# Exploring a minibinder for a Croceimicrobium protein, swap by swap

The target is a phosphotyrosine protein phosphatase I domain-containing protein from Croceimicrobium.

Target sequence: MSQILIVGQENAIRSQMLEGILKKILGHKSRIYSCGFEPSGVDPQAIRAMAEEQVVIAGHTSDALEEFHSFQFDHIFFFPIEKEEHIQSLFPQSKLIHLAIPEISGYGGLERLEQIRRLRSDLQEKAQELIAGYLS

Starting binder, our first baseline: GILRILELLVEILESIIWYYNRKFQRARRNRGNPEARRLYQIILPILGELLLEVVAEEKRERERVRRSRRRRRRRHR

This is the structural model for those sequences.
Amino acid sequence: MSQILIVGQENAIRSQMLEGILKKILGHKSRIYSCGFEPSGVDPQAIRAMAEEQVVIAGHTSDALEEFHSFQFDHIFFFPIEKEEHIQSLFPQSKLIHLAIPEISGYGGLERLEQIRRLRSDLQEKAQELIAGYLS
Amino acid sequence: GILRILELLVEILESIIWYYNRKFQRARRNRGNPEARRLYQIILPILGELLLEVVAEEKRERERVRRSRRRRRRRHR
């Protein structure tokens, strides 16, 4: 069974949403985890946006990268490009794939929710690309 | 109406979760307070589940309104 780690900065939005999306698509075929360098809790608008697509991330926690130090992962998808060498040093046998998708800032409001909904669509497309290219 | 109340509840719950997310982040940075960190790890999933329930009810109420509009359109055709 393949193991996948998704590494964000705060493990609040992008990495949480992608974890949910990949779990929905891959089901029992892969073990999927997410973490961050500075965990800050799951974003409530991310919870709301994913629930609209029948994906539940409400019970997730934001976890620190250090909690996965002893794990082995086949693939690592990561957002903070400046952290690539650090991530690789912790997981020397993992294949690292950078996701050039920017973080959403701020809090609350309808404009921000629409940004998160657009991010959801972008991540759904990216998930299909990752599955076709690396996880099939 | 009912839909407006549900929309307000979603906004309130999102604000409460945002508040506790910040307290959780602060507690993780302050390694000397593990009891606070554990408390937030209990509270945040509960608040998230509550938000999910209210969002689900909001979705059901929107569908009731949509079905009512479709029935009115069929009668006036």
């Amino acid at each position: 069974m393949s193991q996948i780690l998704i590494v964000g900065q705060e493990n609040a939005i992008r990495s949480q949403m992608l974890e949910g999306i990949l779990k929905k698509i891959l089901g029992h075929k892969s073990r999927i985890y997410s973490c961050g360098f500075e965990p800050s809790g799951v974003d409530p608008q991310a919870i709301r946006a994913m629930a609209e697509e029948q994906v539940v991330i409400a019970g997730h926690t934001s976890d620190a990268l250090e909690e996965f130090h002893s794990f082995q992962f086949d693939h690592i998808f990561f957002f903070p490009i400046e952290k690539e060498e650090h991530i690789q040093s912790l997981f020397p046998q993992s294949k690292l794939i950078h996701l050039a998708i920017p973080e959403i800032s701020g809090y609350g409001g309808l404009e921000r929710l629409e940004q998160i909904r657009r991010l959801r669509s972008d991540l759904q497309e990216k998930a299909q690309e990752l599955i076709a290219g690396y996880l099939s | 109406g009912i839909l407006r109340i549900l929309e307000l509840l979603v906004e309130i719950l999102e604000s409460i979760i945002w508040y506790y997310n910040r307290k959780f982040q602060r507690a993780r940075r302050n390694r000397g307070n593990p009891e606070a960190r554990r408390l937030y790890q209990i509270i945040l999933p509960i608040l998230g589940e509550l938000l999910l329930e209210v969002v689900a009810e909001e979705k059901r109420e929107r569908e009731r309104v949509r079905r009512s509009r479709r029935r009115r359109r069929r009668r006036h055709r």

All structures and binding outcomes here are computed predictions, and none comes from an experiment.

## 1. Val10 to Ile and Trp18 to Tyr

Q: Could swapping the binder's Val10 to Ile and Trp18 to Tyr weaken the predicted interaction?

A: Yes, it is expected to weaken greatly. On the binder's first helix, Ile10 meets target Arg48 as valine does. Tyr18 keeps tryptophan's contact with target Pro44 but loses target Tyr107, and the binder shifts. The smaller ring may be responsible, though this mutant cannot separate the swaps. We keep neither.

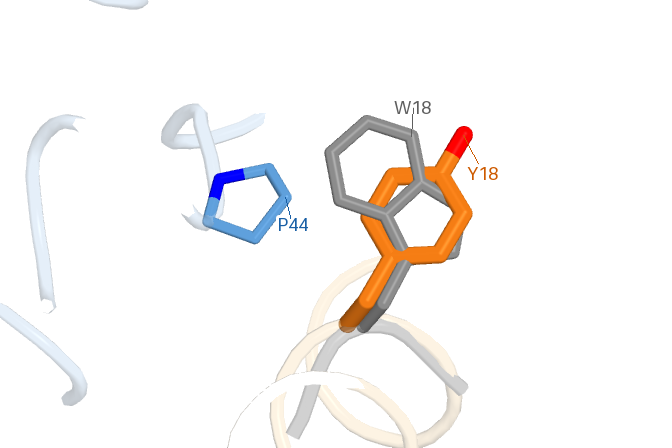
Binder Trp18 to Tyr near target Pro44, with the old side chain gray, the new one orange and the target blue. Only one of the repeated predictions is pictured each time, with dashes for its possible hydrogen bonds; some don't hold up in repeat predictions, and the text doesn't count them.

## 2. Phe24 to Val

Q: If we swap the binder's Phe24 to Val, do we lose predicted affinity?

A: Yes, predicted affinity falls. Phe24, on the first helix, lies against target Ser40 and Gly41, whereas valine finds no lasting contact and the binder moves. Such small residues leave backbone exposed, which a broad ring probably covers better than a short branch. Phe24 stays.

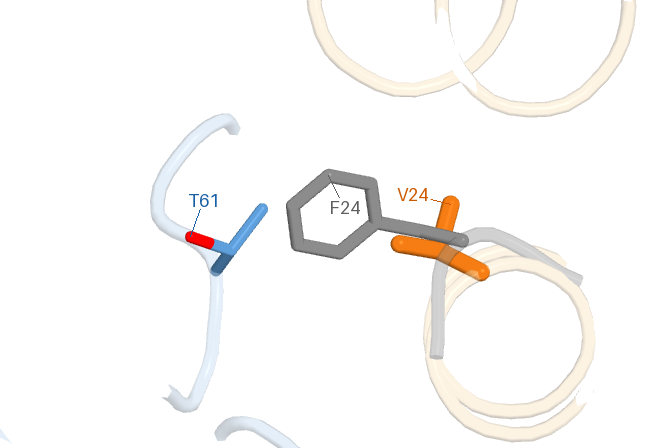
Binder Phe24 to Val, with target Thr61.

## 3. Arg73 to Thr

Q: If the binder carried Arg73 to Thr, would its modelled binding get stronger?

A: No, modelled binding would stay about the same. Position 73 lies near the end of the second helix, where neither side chain steadily engages the target. The baseline is unchanged.

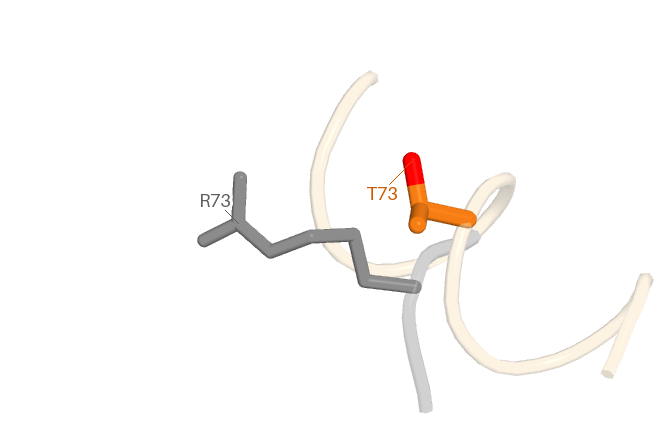
Binder Arg73 to Thr, with no target residue near enough to draw.

## 4. Ile17 to Phe

Q: Could swapping the binder's Ile17 to Phe weaken the computed interaction?

A: Yes, the computed loss is large. Ile17, on the first helix, rests against target Pro44. With phenylalanine, the binder can no longer be placed reliably. Both side chains are hydrophobic, so the ring's size or shape is the likelier problem. We keep Ile17.

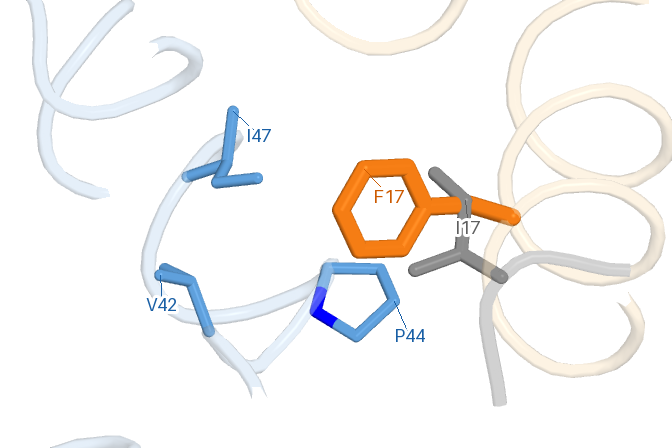
Binder Ile17 to Phe, with target Val42, Pro44 and Ile47.

## 5. Glu14 to Asp and Glu58 to Phe

Q: If we swap the binder's Glu14 to Asp and Glu58 to Phe, do we lose predicted affinity?

A: Yes, predicted affinity falls sharply. These glutamates, one on each helix, form salt bridges with target Arg48, and Glu14 also touches target Pro44. Aspartate has less reach and phenylalanine has no charge, so both bridges may suffer, but the mutant's placement is too uncertain to tell. Both swaps are dropped.

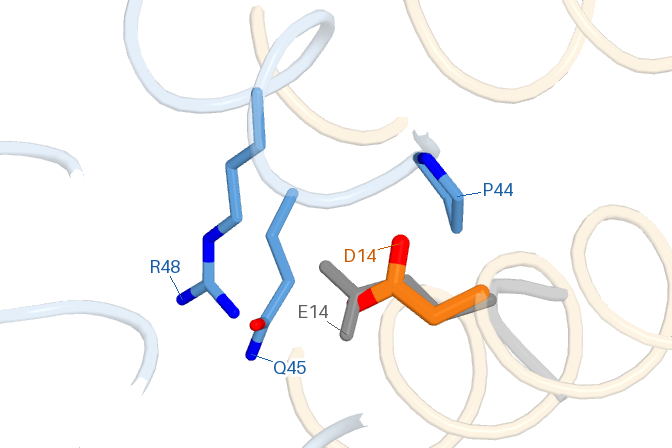
Binder Glu14 to Asp, overlaid on the baseline's pose beside target Pro44, Gln45 and Arg48.

## 6. Gln25 to Asn

Q: If the binder carried Gln25 to Asn, would its predicted binding get stronger?

A: No, it is predicted to weaken instead. Either amide touches target Ser40 from the first helix, but binder Phe24 now loses target Gly41, and binder Val55 loses target Arg48. The shorter side chain may subtly disturb the wider fit. Gln25 remains.

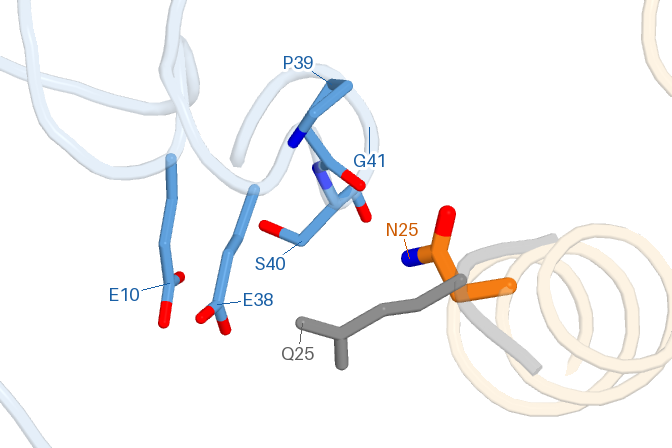
Binder Gln25 to Asn, with target Glu38, Pro39, Ser40 and Gly41.

## 7. Asn21 to Tyr and Gln25 to Arg

Q: Could swapping the binder's Asn21 to Tyr and Gln25 to Arg weaken the modelled interaction?

A: Yes, the modelled interaction is far weaker. In the baseline's first helix, Asn21 touches target Gly41 and hydrogen-bonds to the backbone of target Val42, while Gln25 meets target Ser40. The mutant has no dependable binding position, perhaps because larger side chains crowd this loop. The baseline stands.

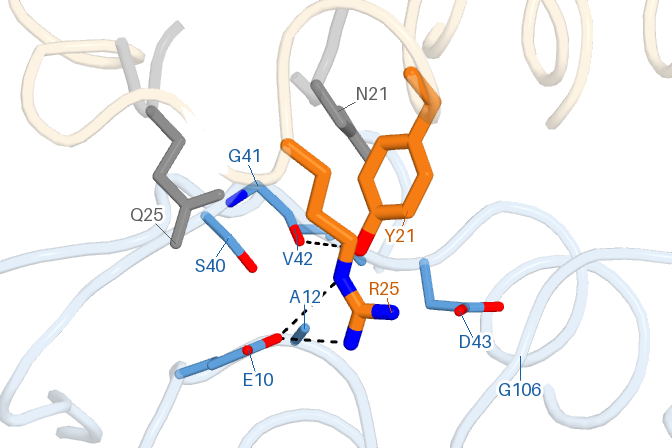
Binder Asn21 to Tyr and Gln25 to Arg, with target Ser40, Gly41, Val42 and Asp43.

## 8. Glu49 to Tyr and Leu51 to Arg

Q: If we swap the binder's Glu49 to Tyr and Leu51 to Arg, do we lose computed affinity?

A: Yes, computed affinity drops steeply. On the second helix, Glu49 only grazes target Ala58 and Gly59, while Leu51 sits against target Pro44 and Ile47. Putting a charge on that nonpolar patch is plausibly costly, but the swaps come together and yield no trustworthy complex. Neither is kept.

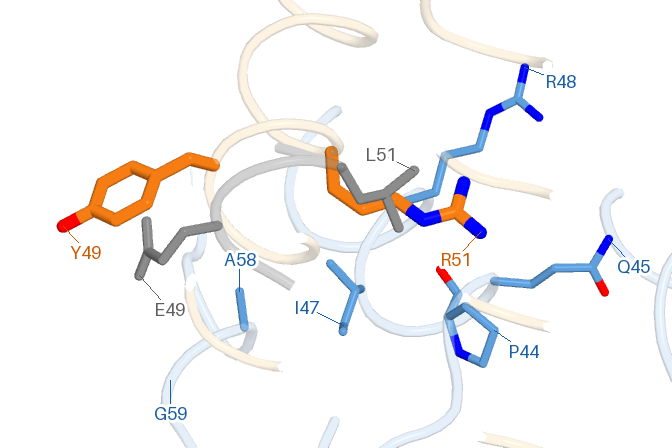
Binder Glu49 to Tyr and Leu51 to Arg, overlaid on the baseline's pose beside target Pro44, Ile47, Ala58 and Gly59.

## 9. Glu14 to Thr

Q: If the binder carried Glu14 to Thr, would its predicted binding get stronger?

A: No, predicted binding would stay about level. Threonine keeps the contact with target Pro44 but gives up the salt bridge to target Arg48. As the binder shifts, its Ile17 trades target Pro44 for Ile47 and Ala58, which may help compensate. The baseline retains Glu14.

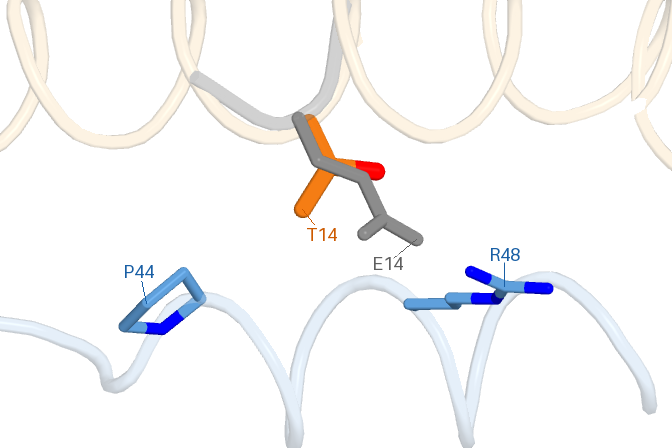
Binder Glu14 to Thr, with target Pro44 and Arg48.

## 10. Trp18 to Tyr

Q: Could swapping only the binder's Trp18 to Tyr weaken the predicted interaction?

A: Yes, it is expected to weaken. As in mutant 1, tyrosine touches target Pro44 but misses target Tyr107. The binder shifts, and its Ile17, Phe24 and Arg28 lose contacts along the target loop. In this setting, tryptophan's larger ring system seems to span the site better, and it stays.

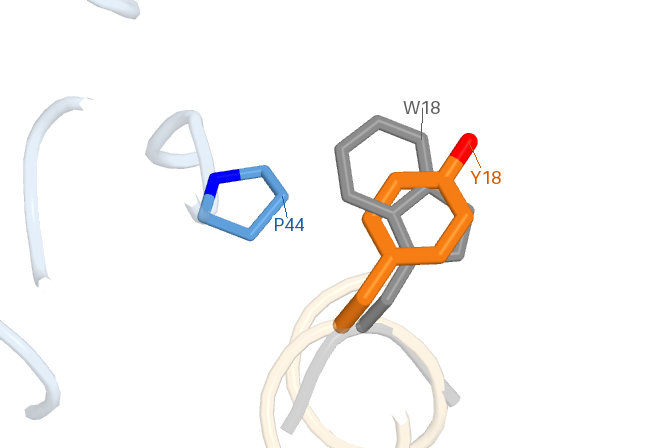
Binder Trp18 to Tyr, with target Pro44.

## 11. Ala56 to Arg

Q: If we swap the binder's Ala56 to Arg, do we lose predicted affinity?

A: No, we gain a great deal of predicted affinity. Ala56, on the second helix, makes no lasting contact, and arginine merely brushes target Val56. Elsewhere, binder Arg28 gains a salt bridge with target Glu66. These contacts do not readily explain so large a gain. This mutant becomes the baseline.

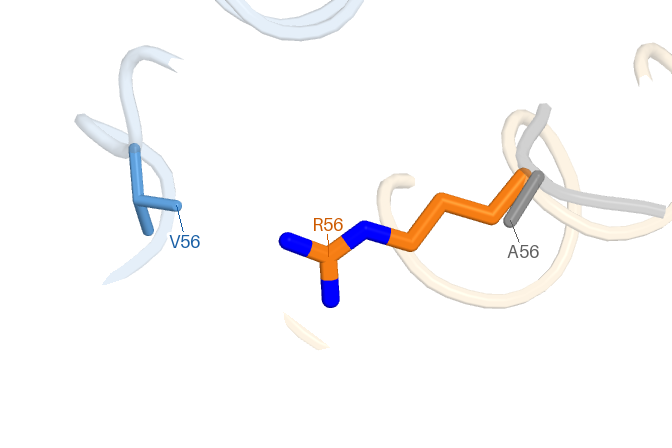
Binder Ala56 to Arg, with target Val56.

## 12. Asn21 to Ile

Q: If the binder carried Asn21 to Ile, would its modelled binding get stronger?

A: No, modelled binding would be much weaker. Asn21 lies against target Ser40 and Gly41 and hydrogen-bonds to the backbone of target Val42. Isoleucine's side chain cannot form that bond and meets target Pro44 instead as the binder moves. The amide probably helps align the helix, and we keep it.

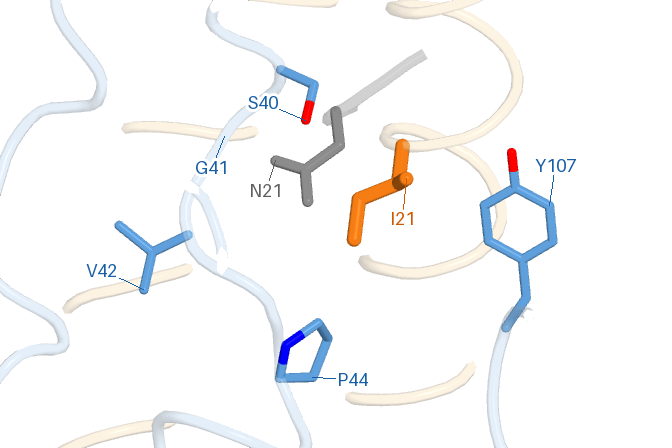
Binder Asn21 to Ile, with target Ser40, Gly41, Val42 and Pro44.

## 13. Trp18 to Tyr and Lys59 to Met

Q: Could swapping the binder's Trp18 to Tyr and Lys59 to Met weaken the predicted interaction?

A: Unlikely; it is predicted to strengthen. In this baseline, Trp18 touches only target Tyr107. Tyr18 nestles among target Asp43, Pro44, Tyr107 and Gly108, hydrogen-bonding to Asp43, Arg112 and the Gly108 backbone. On the second helix, Lys59 skims target Glu52 and Gln54, whereas Met59 settles against Glu52.

Tyrosine's hydroxyl can both donate and accept hydrogen bonds, which may suit this polar site. Yet the same swap lowers the starting binder's predicted affinity, so any benefit may depend on binder Arg56 or Met59, or the gain may come from Met59 itself. Both swaps join the baseline.

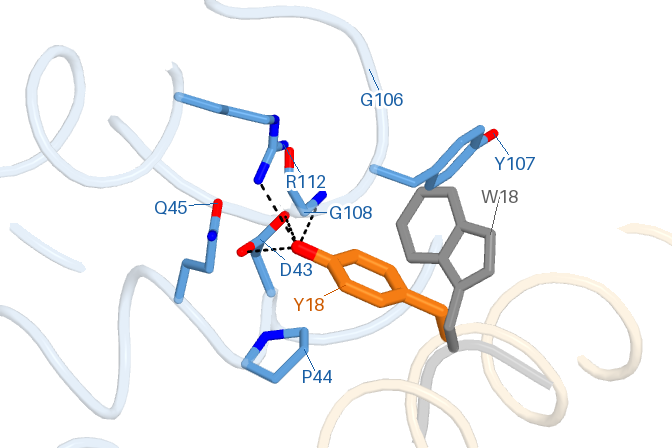
Binder Trp18 to Tyr, with target Asp43, Pro44, Tyr107, Gly108 and Arg112.

## 14. Asn21 to Gln

Q: If we swap the binder's Asn21 to Gln, do we lose computed affinity?

A: Yes, computed affinity falls a long way. Glutamine still bonds to the target backbone at Val42 and also reaches it at Ala58 and His60. However, the binder shifts: its Glu14 and Ile17 leave target Pro44, and its Tyr18 loses the bond to target Asp43. The longer amide apparently gains bonds at its neighbours' expense. Asn21 stays.

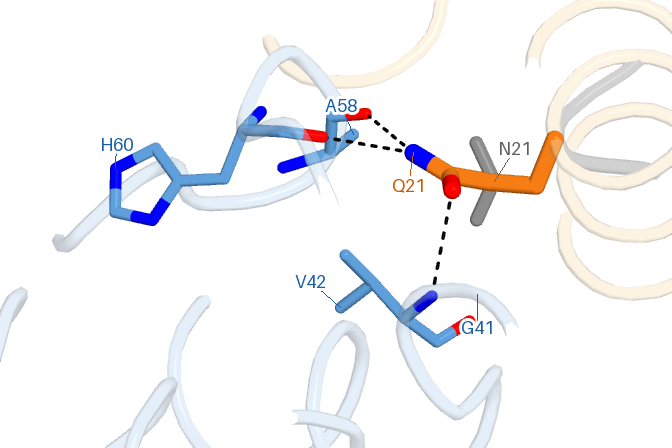
Binder Asn21 to Gln, with target Gly41, Val42, Ala58 and His60.

## 15. Phe24 to Gln

Q: If the binder carried Phe24 to Gln, would its predicted binding get stronger?

A: No, it is predicted to weaken severely. Phe24 covers target Pro39, Ser40 and Gly41, and with glutamine the binder's placement becomes uncertain. Together with the valine mutant, this suggests that the loop prefers a broad, flat, nonpolar partner. We keep Phe24.

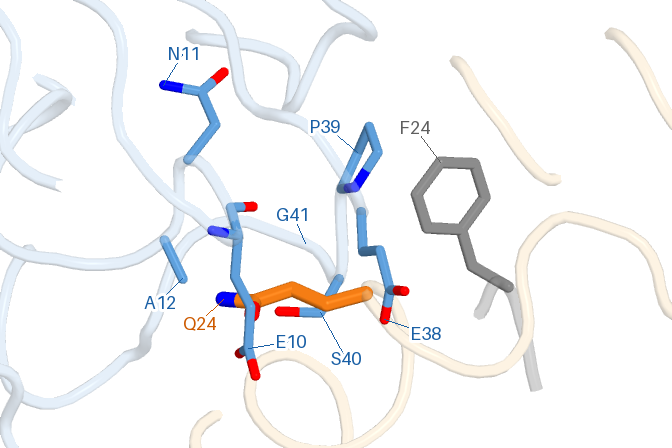
Binder Phe24 to Gln, overlaid on the baseline's pose beside target Pro39, Ser40 and Gly41.

## 16. Gly48 to Leu

Q: Could swapping the binder's Gly48 to Leu weaken the modelled interaction?

A: Yes, the modelled loss is large. Gly48, on the second helix, lightly touches target Ile47 and Ala58. Leucine presses against target Pro44 and Ile47, but the binder moves, separating its Val10 from target Arg48 and its Phe24 from target Pro39. The added bulk may act as a wedge. Gly48 remains.

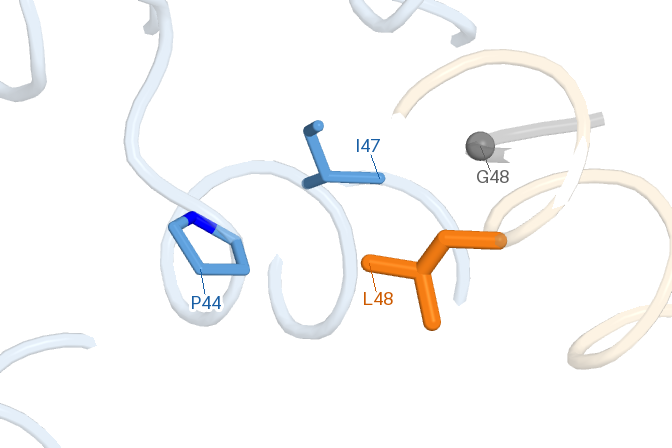
Binder Gly48 to Leu, with target Pro44 and Ile47.

## 17. Glu14 to Tyr and Glu49 to Gln

Q: If we swap the binder's Glu14 to Tyr and Glu49 to Gln, do we lose predicted affinity?

A: Yes, predicted affinity falls heavily. Tyr14 keeps target Pro44 and adds target Ile47 and a bond to the Val42 backbone, but lacks the salt bridge to target Arg48. Glu49 rests on target Ala58 and Gly59, while Gln49 only grazes Gly59. Since Thr14 tolerates losing that bridge, the binder's repositioning here may matter more, though neither swap is isolated. Both are dropped.

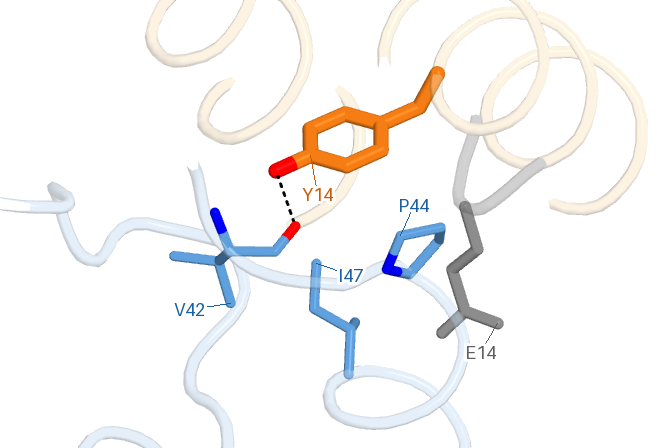
Binder Glu14 to Tyr, with target Val42, Pro44 and Ile47.

## 18. Gln41 to Glu

Q: If the binder carried Gln41 to Glu, would its computed binding get stronger?

A: No, computed binding would be much the same. Gln41, on the second helix, hydrogen-bonds to the backbone of target Ser62, while glutamate holds no steady contact. Binder Glu58 gains a salt bridge with target Arg48, possibly offsetting the loss. The baseline keeps Gln41.

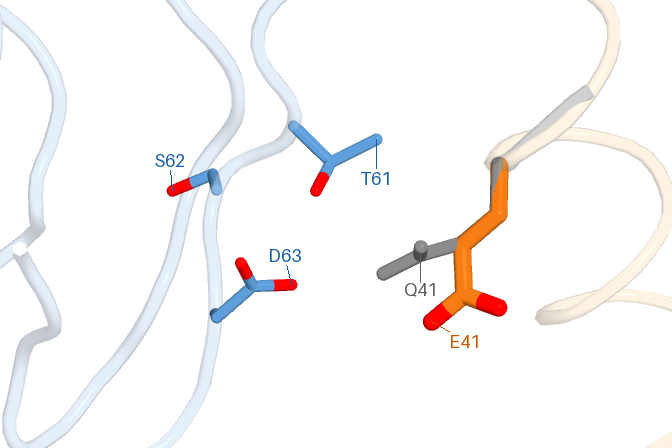
Binder Gln41 to Glu, with target Thr61, Ser62 and Asp63.

## What this target wants from a binder

The best design is mutant 13, carrying Trp18 to Tyr, Ala56 to Arg and Lys59 to Met. It is predicted to bind far better than the start, with a confidently modelled interface.

Final binder: GILRILELLVEILESIIYYYNRKFQRARRNRGNPEARRLYQIILPILGELLLEVVREEMRERERVRRSRRRRRRRHR

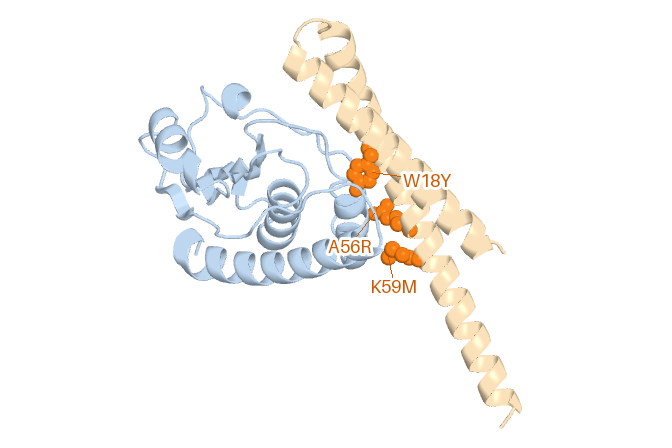
The final complex, with the target pale blue, the binder pale orange and the side chains that differ from the start as orange spheres.

The predictions favor a first helix that closely follows the target from Pro39 to Pro44. On the binder, that means a branched hydrophobe at Ile17, a short amide at Asn21 to bond with the target backbone, an aromatic ring at Phe24 and the longer amide at Gln25. On the second helix, they favor tiny Gly48 and are consistent with keeping nonpolar Leu51 against target Pro44 and Ile47.

They also favor binder Arg56, for unclear reasons, and with it the pairing of Tyr18, near target Asp43 and Arg112, with Met59. Binder positions 14, 41 and 73 each tolerate a swap. The predictions argue against extra bulk at binder positions 17, 21 and 48, against removing the ring at 24, and against adding local contacts that displace the rest of the interface.